The target is an RlmF-related methyltransferase from Vibrio: GGQKSELWCPGGEAAFIMKMARESQLFATQVLWFTTLISKKDNIDMVRSELGKLRAKQVEVVEMSQGQKVSRFLAWSFMDDEQRQEWIAL

The starting binder is a nanobody, numbered sequentially along its chain: EVQLVESGGGLVQPGGSLTLSCAASGFTSIIPFMAWYRQAPGKKRELVAYIPLGFIIEYMKSVKGRFTISRDNAKNSVYLQMNSLRAEDTAVYYCAAEGVGVFRTYWGQGTLVTVSS

A model of the two together, with the target as the first chain:
């Protein structure tokens, strides 16, 4: 029934992002920053809370603007500043 | 088709300076994540510096204070100003870019920097 994409449309994006966040934890010491698009402002707090439970050390929400087009991405890292410097030195 | 084209490599004396440039084309929006890597003969490719849009720029420790990464978003270009160059900076330097949520890194073909008397 229904559109397949409605479970995966803006109303469902939080579920996809939370799955990505949980899977990213497996690579916490191997990847400096994980990123994803986030279209609904309302989902930001929910996803930020999940990343906190996963012990992400830093979470950034960034607006990308070029001319009149604005979009938004979420970035998170399981490393603090010192840990990222240690990773870069490896 | 995505393309990254580096320029600015060459031969320079120790203590000298060089500016590397990388122009990105084929992306449909601003590139959120750009970086410079380098690879010396017989060594693995290493991250030199990265510049995310809107948050922390980071450098490898051996170049901090000598190299500066910057970007021009209108041109989708990234730059590496290299000052106080040393022999150990000799390498092929590669520009890299990643889109948001994409697990694919796009690479340029590299530009050779040789630091030698």

All structures and outcomes here are computed, not measured, with each effect judged by comparing predicted interfaces.

Q: What happens with F to G at position 55 and I to L at position 56 of the binder?

A: The variant is predicted to bind far worse than the start and cannot be placed reliably. Binder F55 lay against target W33, E60, V62, F73 and A75, a surface that glycine has no side chain to cover.

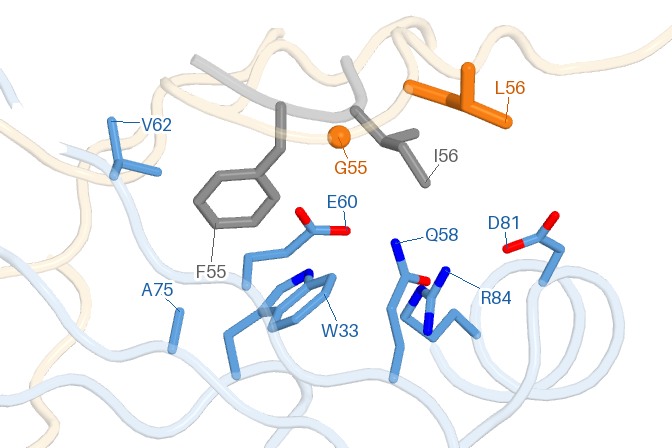
F to G at 55 and I to L at 56, with old side chains gray, new ones orange, and target residues including W33 and V62 blue. Only one of the repeated predictions is pictured each time, with dashes for its possible hydrogen bonds; a bond that most other predictions lack is treated as absent in the text.

Q: What about P to M at position 32, F to L at 55, Y to H at 59 and V to M at 100?

A: This scores below the start, with no dependable binding arrangement. Binder P32, F55 and V100 all touched target F73, so that patch may be disturbed.

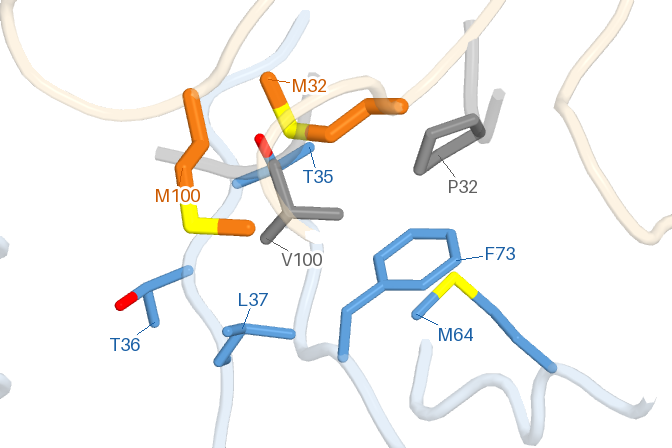
V to M at 100 and P to M at 32, overlaid on the earlier pose near target L37 and F73.

Q: How do F to R at position 33 and I to S at 56 fare?

A: They are predicted to diminish binding sharply, leaving the pose uncertain. Binder F33 rested on target W33, and two polar replacements may suit that aromatic region poorly.

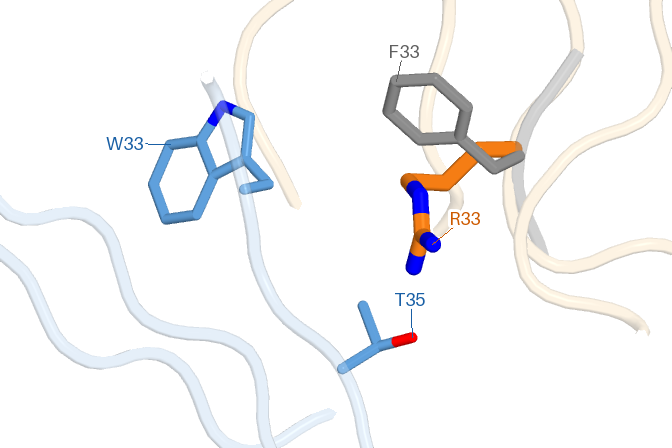
F to R at 33, overlaid on the earlier pose beside target W33 and T35.

Q: And G to L at position 54 with F to M at 55?

A: The pair scores far below the start and has no trustworthy placement. Leucine may crowd the CDR2 loop near target V62, while methionine lacks the ring that met target W33 and F73.

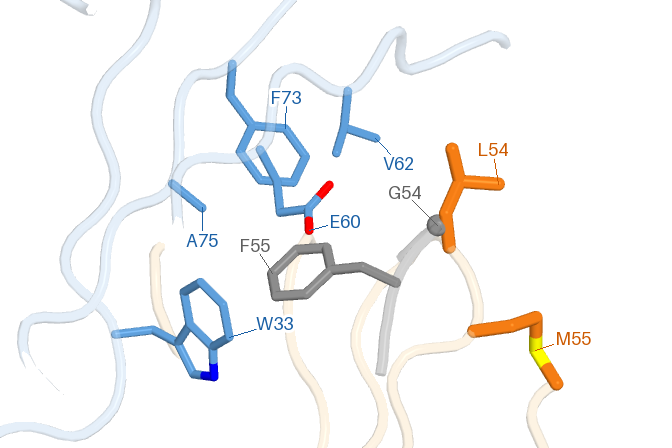
F to M at 55 and G to L at 54, overlaid on the earlier pose near target V62 and F73.

Q: What follows from Y to W at position 50, L to V at 53, E to S at 58 and V to H at 100?

A: Predicted binding is far worse, and the pose is unresolved. Possible costs include binder Y50's hydrogen bond to target W33 and binder E58's salt bridge with target R84.

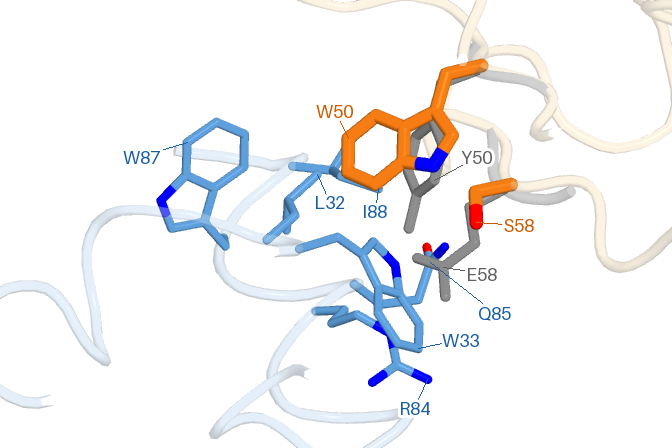
Y to W at 50 and E to S at 58, overlaid on the earlier pose near target W33 and R84.

Q: What do P to L at position 52 and I to R at 56 do?

A: They are predicted to boost binding greatly, giving the best design so far. The old residues hardly engaged the target, whereas both new ones press against its W33. Binder R56 also forms a salt bridge with target D81, though near the like-charged R84. These gains seem to outweigh the loss of binder E58's salt bridge and some of F55's packing.

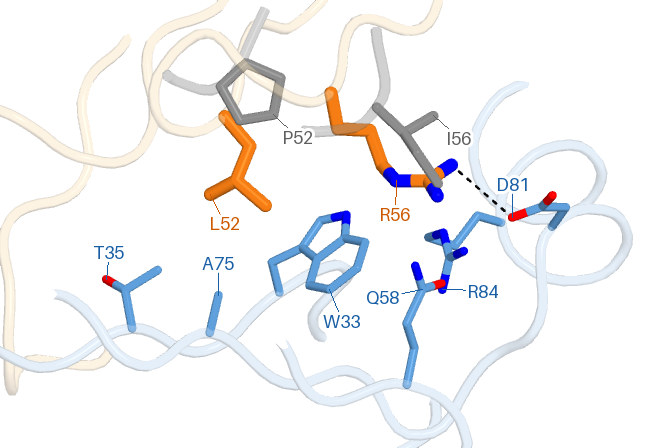
I to R at 56 and P to L at 52, with target W33, D81 and R84.

Q: From there, what about P to G at position 32, G to S at 54, E to Q at 98 and V to E at 102?

A: The variant is predicted to bind better, and all four replacements carry forward. Binder Q98 hydrogen bonds to the backbone of target W33, plausibly because its amide can donate a hydrogen where glutamate cannot. Binder S54 meets target M64, and binder R56 adds a salt bridge with target E60. The individual contributions cannot be separated.

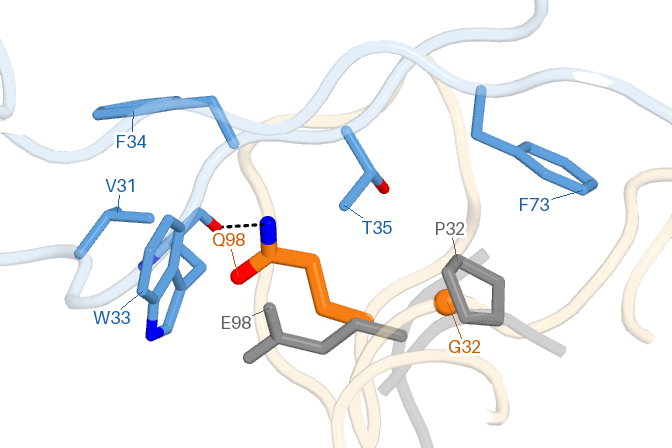
E to Q at 98 and P to G at 32, with target W33 and T35.

Q: How about I to P at position 30, L to F at 53, S to I at 54 and E to N at 58?

A: This scores about level with the best design so far and is not kept. Binder N58 gains a hydrogen bond to target Q85, perhaps offsetting position 54's lost contact with target M64. Binder F53 covers much the same surface as leucine.

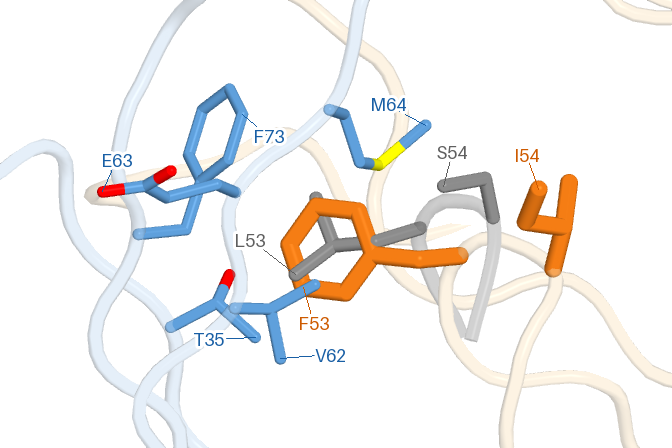
L to F at 53 and S to I at 54, with target M64 and F73.

Q: What comes of G to L at position 101 and F to R at 103?

A: They are predicted to diminish binding greatly. Binder F103 nestled among target M20, E23, S24, F27 and F34, a largely nonpolar patch that arginine fails to hold. Binder L101 reaches target M20 and T36 but loses glycine's backbone hydrogen bond with target T35. Either loss could matter.

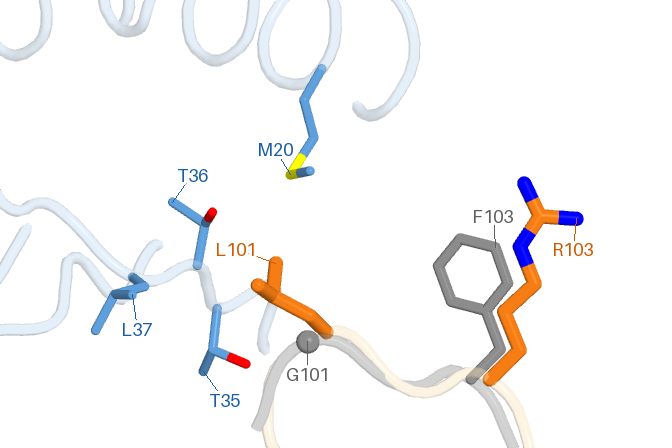
F to R at 103 and G to L at 101, with the old binder overlaid on the new pose near target M20 and T35.

Q: And I to V at position 30, Y to A at 50, S to N at 54 and R to K at 56?

A: Predicted binding hardly changes, so none is retained. Binder A50 gives up tyrosine's packing and hydrogen bonds, while K56 keeps the salt bridge to target D81 but not E60. New bonds from binder N54 to target E63's backbone, and from binder E58 to target R84, may compensate.

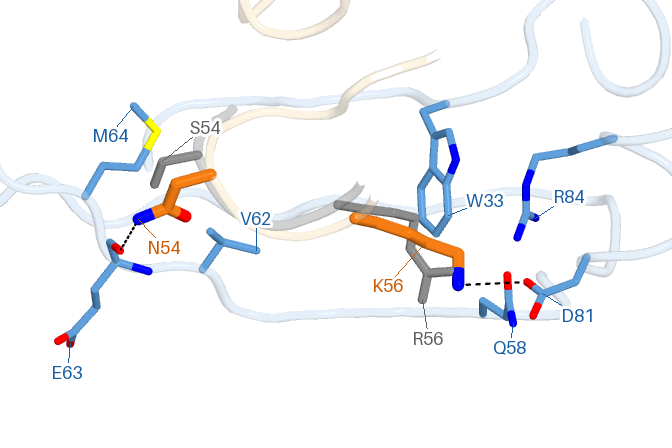
R to K at 56 and S to N at 54, with target E63 and D81.

Q: What happens with F to P at position 33, S to M at 54, Y to R at 59 and V to A at 100?

A: The variant scores far below the best design so far. The binder's smaller A100 no longer reaches target T35 or L37, and its P33 leaves target L32 and W33. Binder Y50 and Q98 also lose their hydrogen bonds to target W33, suggesting a wider loosening there.

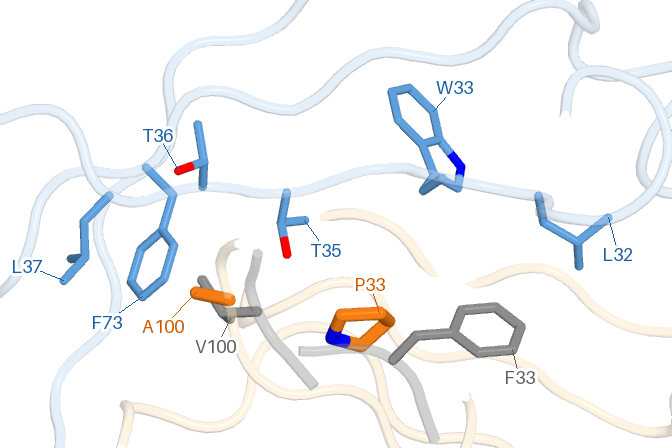
V to A at 100 and F to P at 33, with target W33, T35 and L37.

Q: How do S to N at position 54, F to G at 55, R to S at 56 and G to P at 99 fare?

A: They score about the same and are set aside. Binder R56's salt bridges vanish, but N54 and S56 both hydrogen bond to target E60. Binder N54 also covers target V62 and F73, which may explain why losing binder F55 is tolerated here, unlike in the first variant.

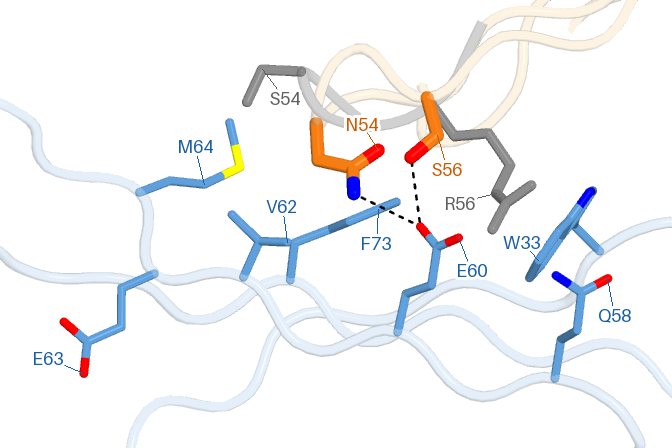
R to S at 56 and S to N at 54, with target E60, V62 and F73.

Q: What about I to V at position 30 with G to N at 101?

A: The pair is predicted to bind better and becomes the best design so far. Binder N101 preserves the backbone hydrogen bond with target T35, adds a hydrogen bond to T36 and touches F16, so a small amide appears to suit this strand. Binder position 30 trades target Q66 and F73 for L37 and may also contribute.

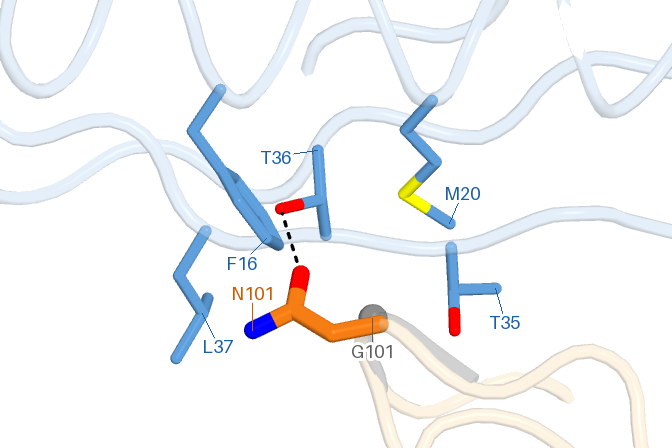
G to N at 101, with target F16, T35 and T36.

Q: What follows from L to Y at position 53, R to I at 56, Q to M at 98 and N to T at 101?

A: Predicted binding is far worse, and the binder shifts. Its nonpolar I56 and M98 cannot reproduce the salt bridges to target E60 and D81 or the hydrogen bond to target W33. Binder T101 also drops the bonds to target T35 and T36. Losing these polar anchors together probably explains the fall.

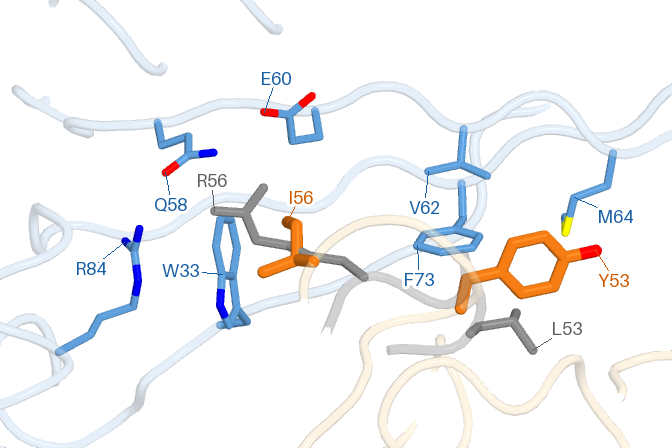
R to I at 56 and L to Y at 53, with target W33, E60 and M64.

Q: And F to E at position 33, G to P at 99, R to G at 104 and T to F at 105?

A: This scores above the best design so far and takes its place. The contacts do not explain why: binder E33 and P99 only graze the target, and positions 104 and 105 make no lasting contact before or after. An effect on CDR3's shape is possible.

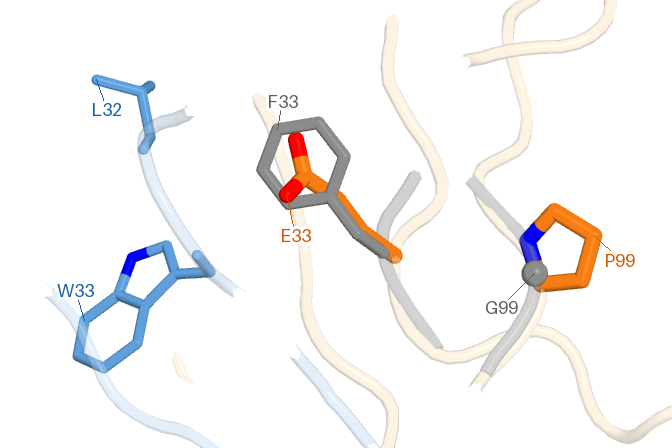
F to E at 33 and G to P at 99, with target L32 and W33.

Q: What do V to G at position 30, S to R at 54, R to F at 56 and F to Y at 103 do?

A: They are predicted to diminish binding steeply. Binder F56 still lies against target W33 and E60 but cannot form salt bridges, and binder G30 loses target L37. Binder Y103 stays in its patch and hydrogen bonds to target E23, making it a less likely cause.

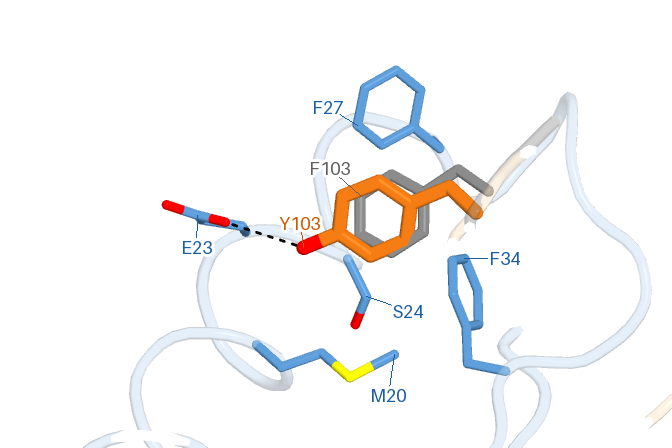
F to Y at 103, with target M20, E23 and F27.

Q: How about E to M at position 33 and N to Q at 101?

A: The variant is predicted to bind about equally well and is not adopted. Binder Q101 keeps the hydrogen bonds to target T35 and T36, suggesting that either amide fits. Added packing, including binder M33 against target W33, brings no evident gain.

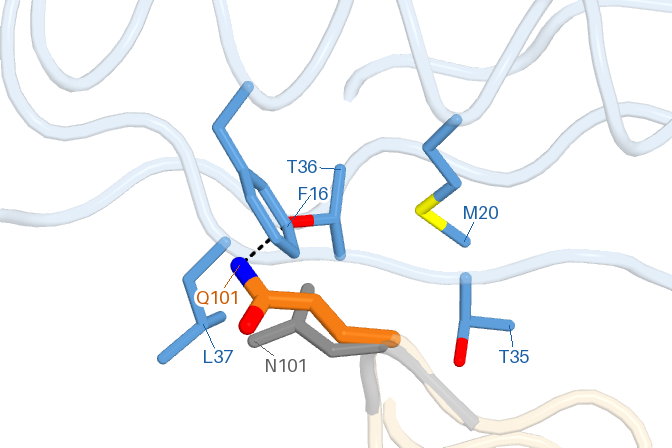
N to Q at 101, with target M20, T35 and T36.

Q: What comes of G to N at position 32 and R to Q at 56?

A: The pair scores far below the best design so far and yields no reliable pose. Glutamine lacks the charge that paired with target E60 and D81, and asparagine may crowd target T35 and F73.

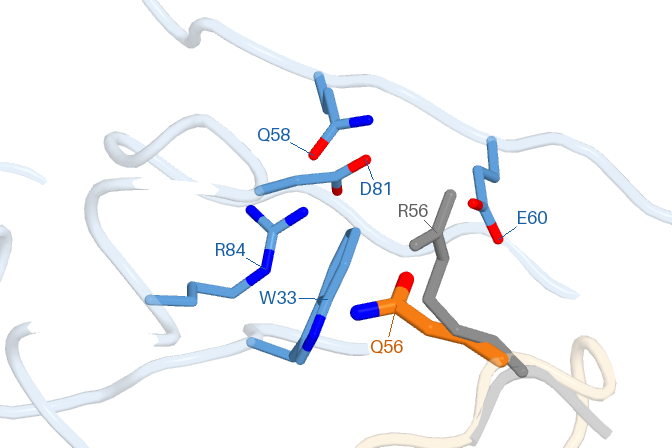
R to Q at 56, overlaid on the earlier pose near target E60 and D81.

Q: What happens with Y to W at position 50 and N to W at 101?

A: The variant is predicted to bind far worse. Both tryptophans make contact, but the hydrogen bonds from binder 50 to target W33 and from binder 101 to target T36 disappear. Since an earlier variant tolerated alanine at 50, excess bulk or the lost T36 bond seems the likelier cause.

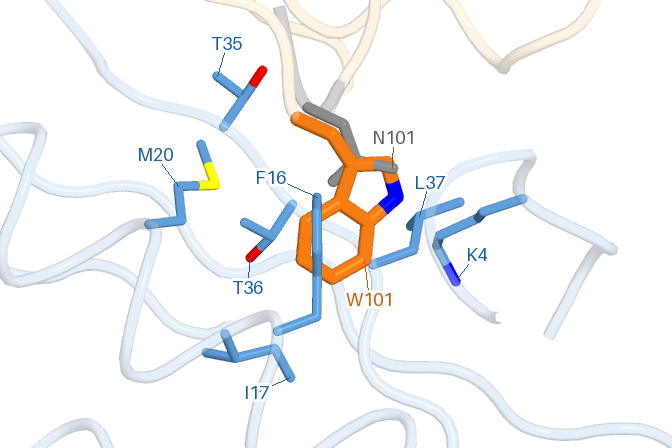
N to W at 101, with target F16, M20 and T36.

Q: Which design is best overall?

A: It is the variant that introduced E33, P99, G104 and F105, having inherited V30, G32, L52, S54, R56, Q98, N101 and E102. It is predicted to bind far better than the start, with a confidently modelled interface.

Its sequence is: EVQLVESGGGLVQPGGSLTLSCAASGFTSVIGEMAWYRQAPGKKRELVAYILLSFRIEYMKSVKGRFTISRDNAKNSVYLQMNSLRAEDTAVYYCAAQPVNEFGFYWGQGTLVTVSS

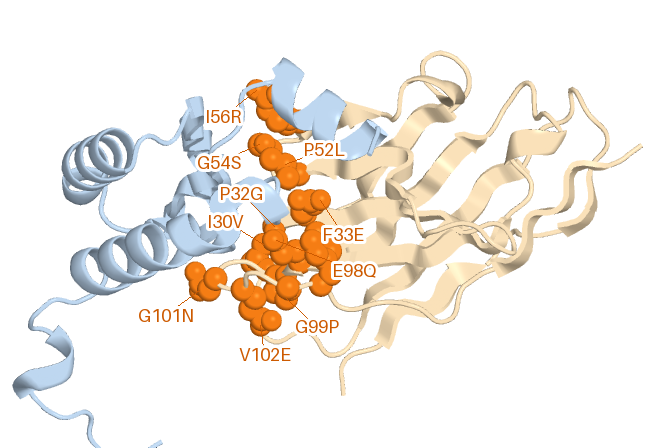
The final complex, with the target pale blue, the binder pale orange and side chains that differ from the start as orange spheres.

Q: What does this target want from a binder?

A: The predictions favor hydrophobic contact with target W33, M64 and F73, supplied by binder L52 and L53, along with valine at 100 and an aromatic ring at 103 facing target M20, F27 and F34. They also favor polar anchors: a positive side chain at binder 56 near target E60 and D81, glutamine at 98 for target W33's backbone, and an amide at 101 that bonds to target T36 while its backbone pairs with T35.

Replacements came in groups, so these preferences are inferences. The predictions argue against arginine at binder 103, bulky hydrophobic residues at 101, and removing the charge at 56 unless other hydrogen bonds to target E60 take over.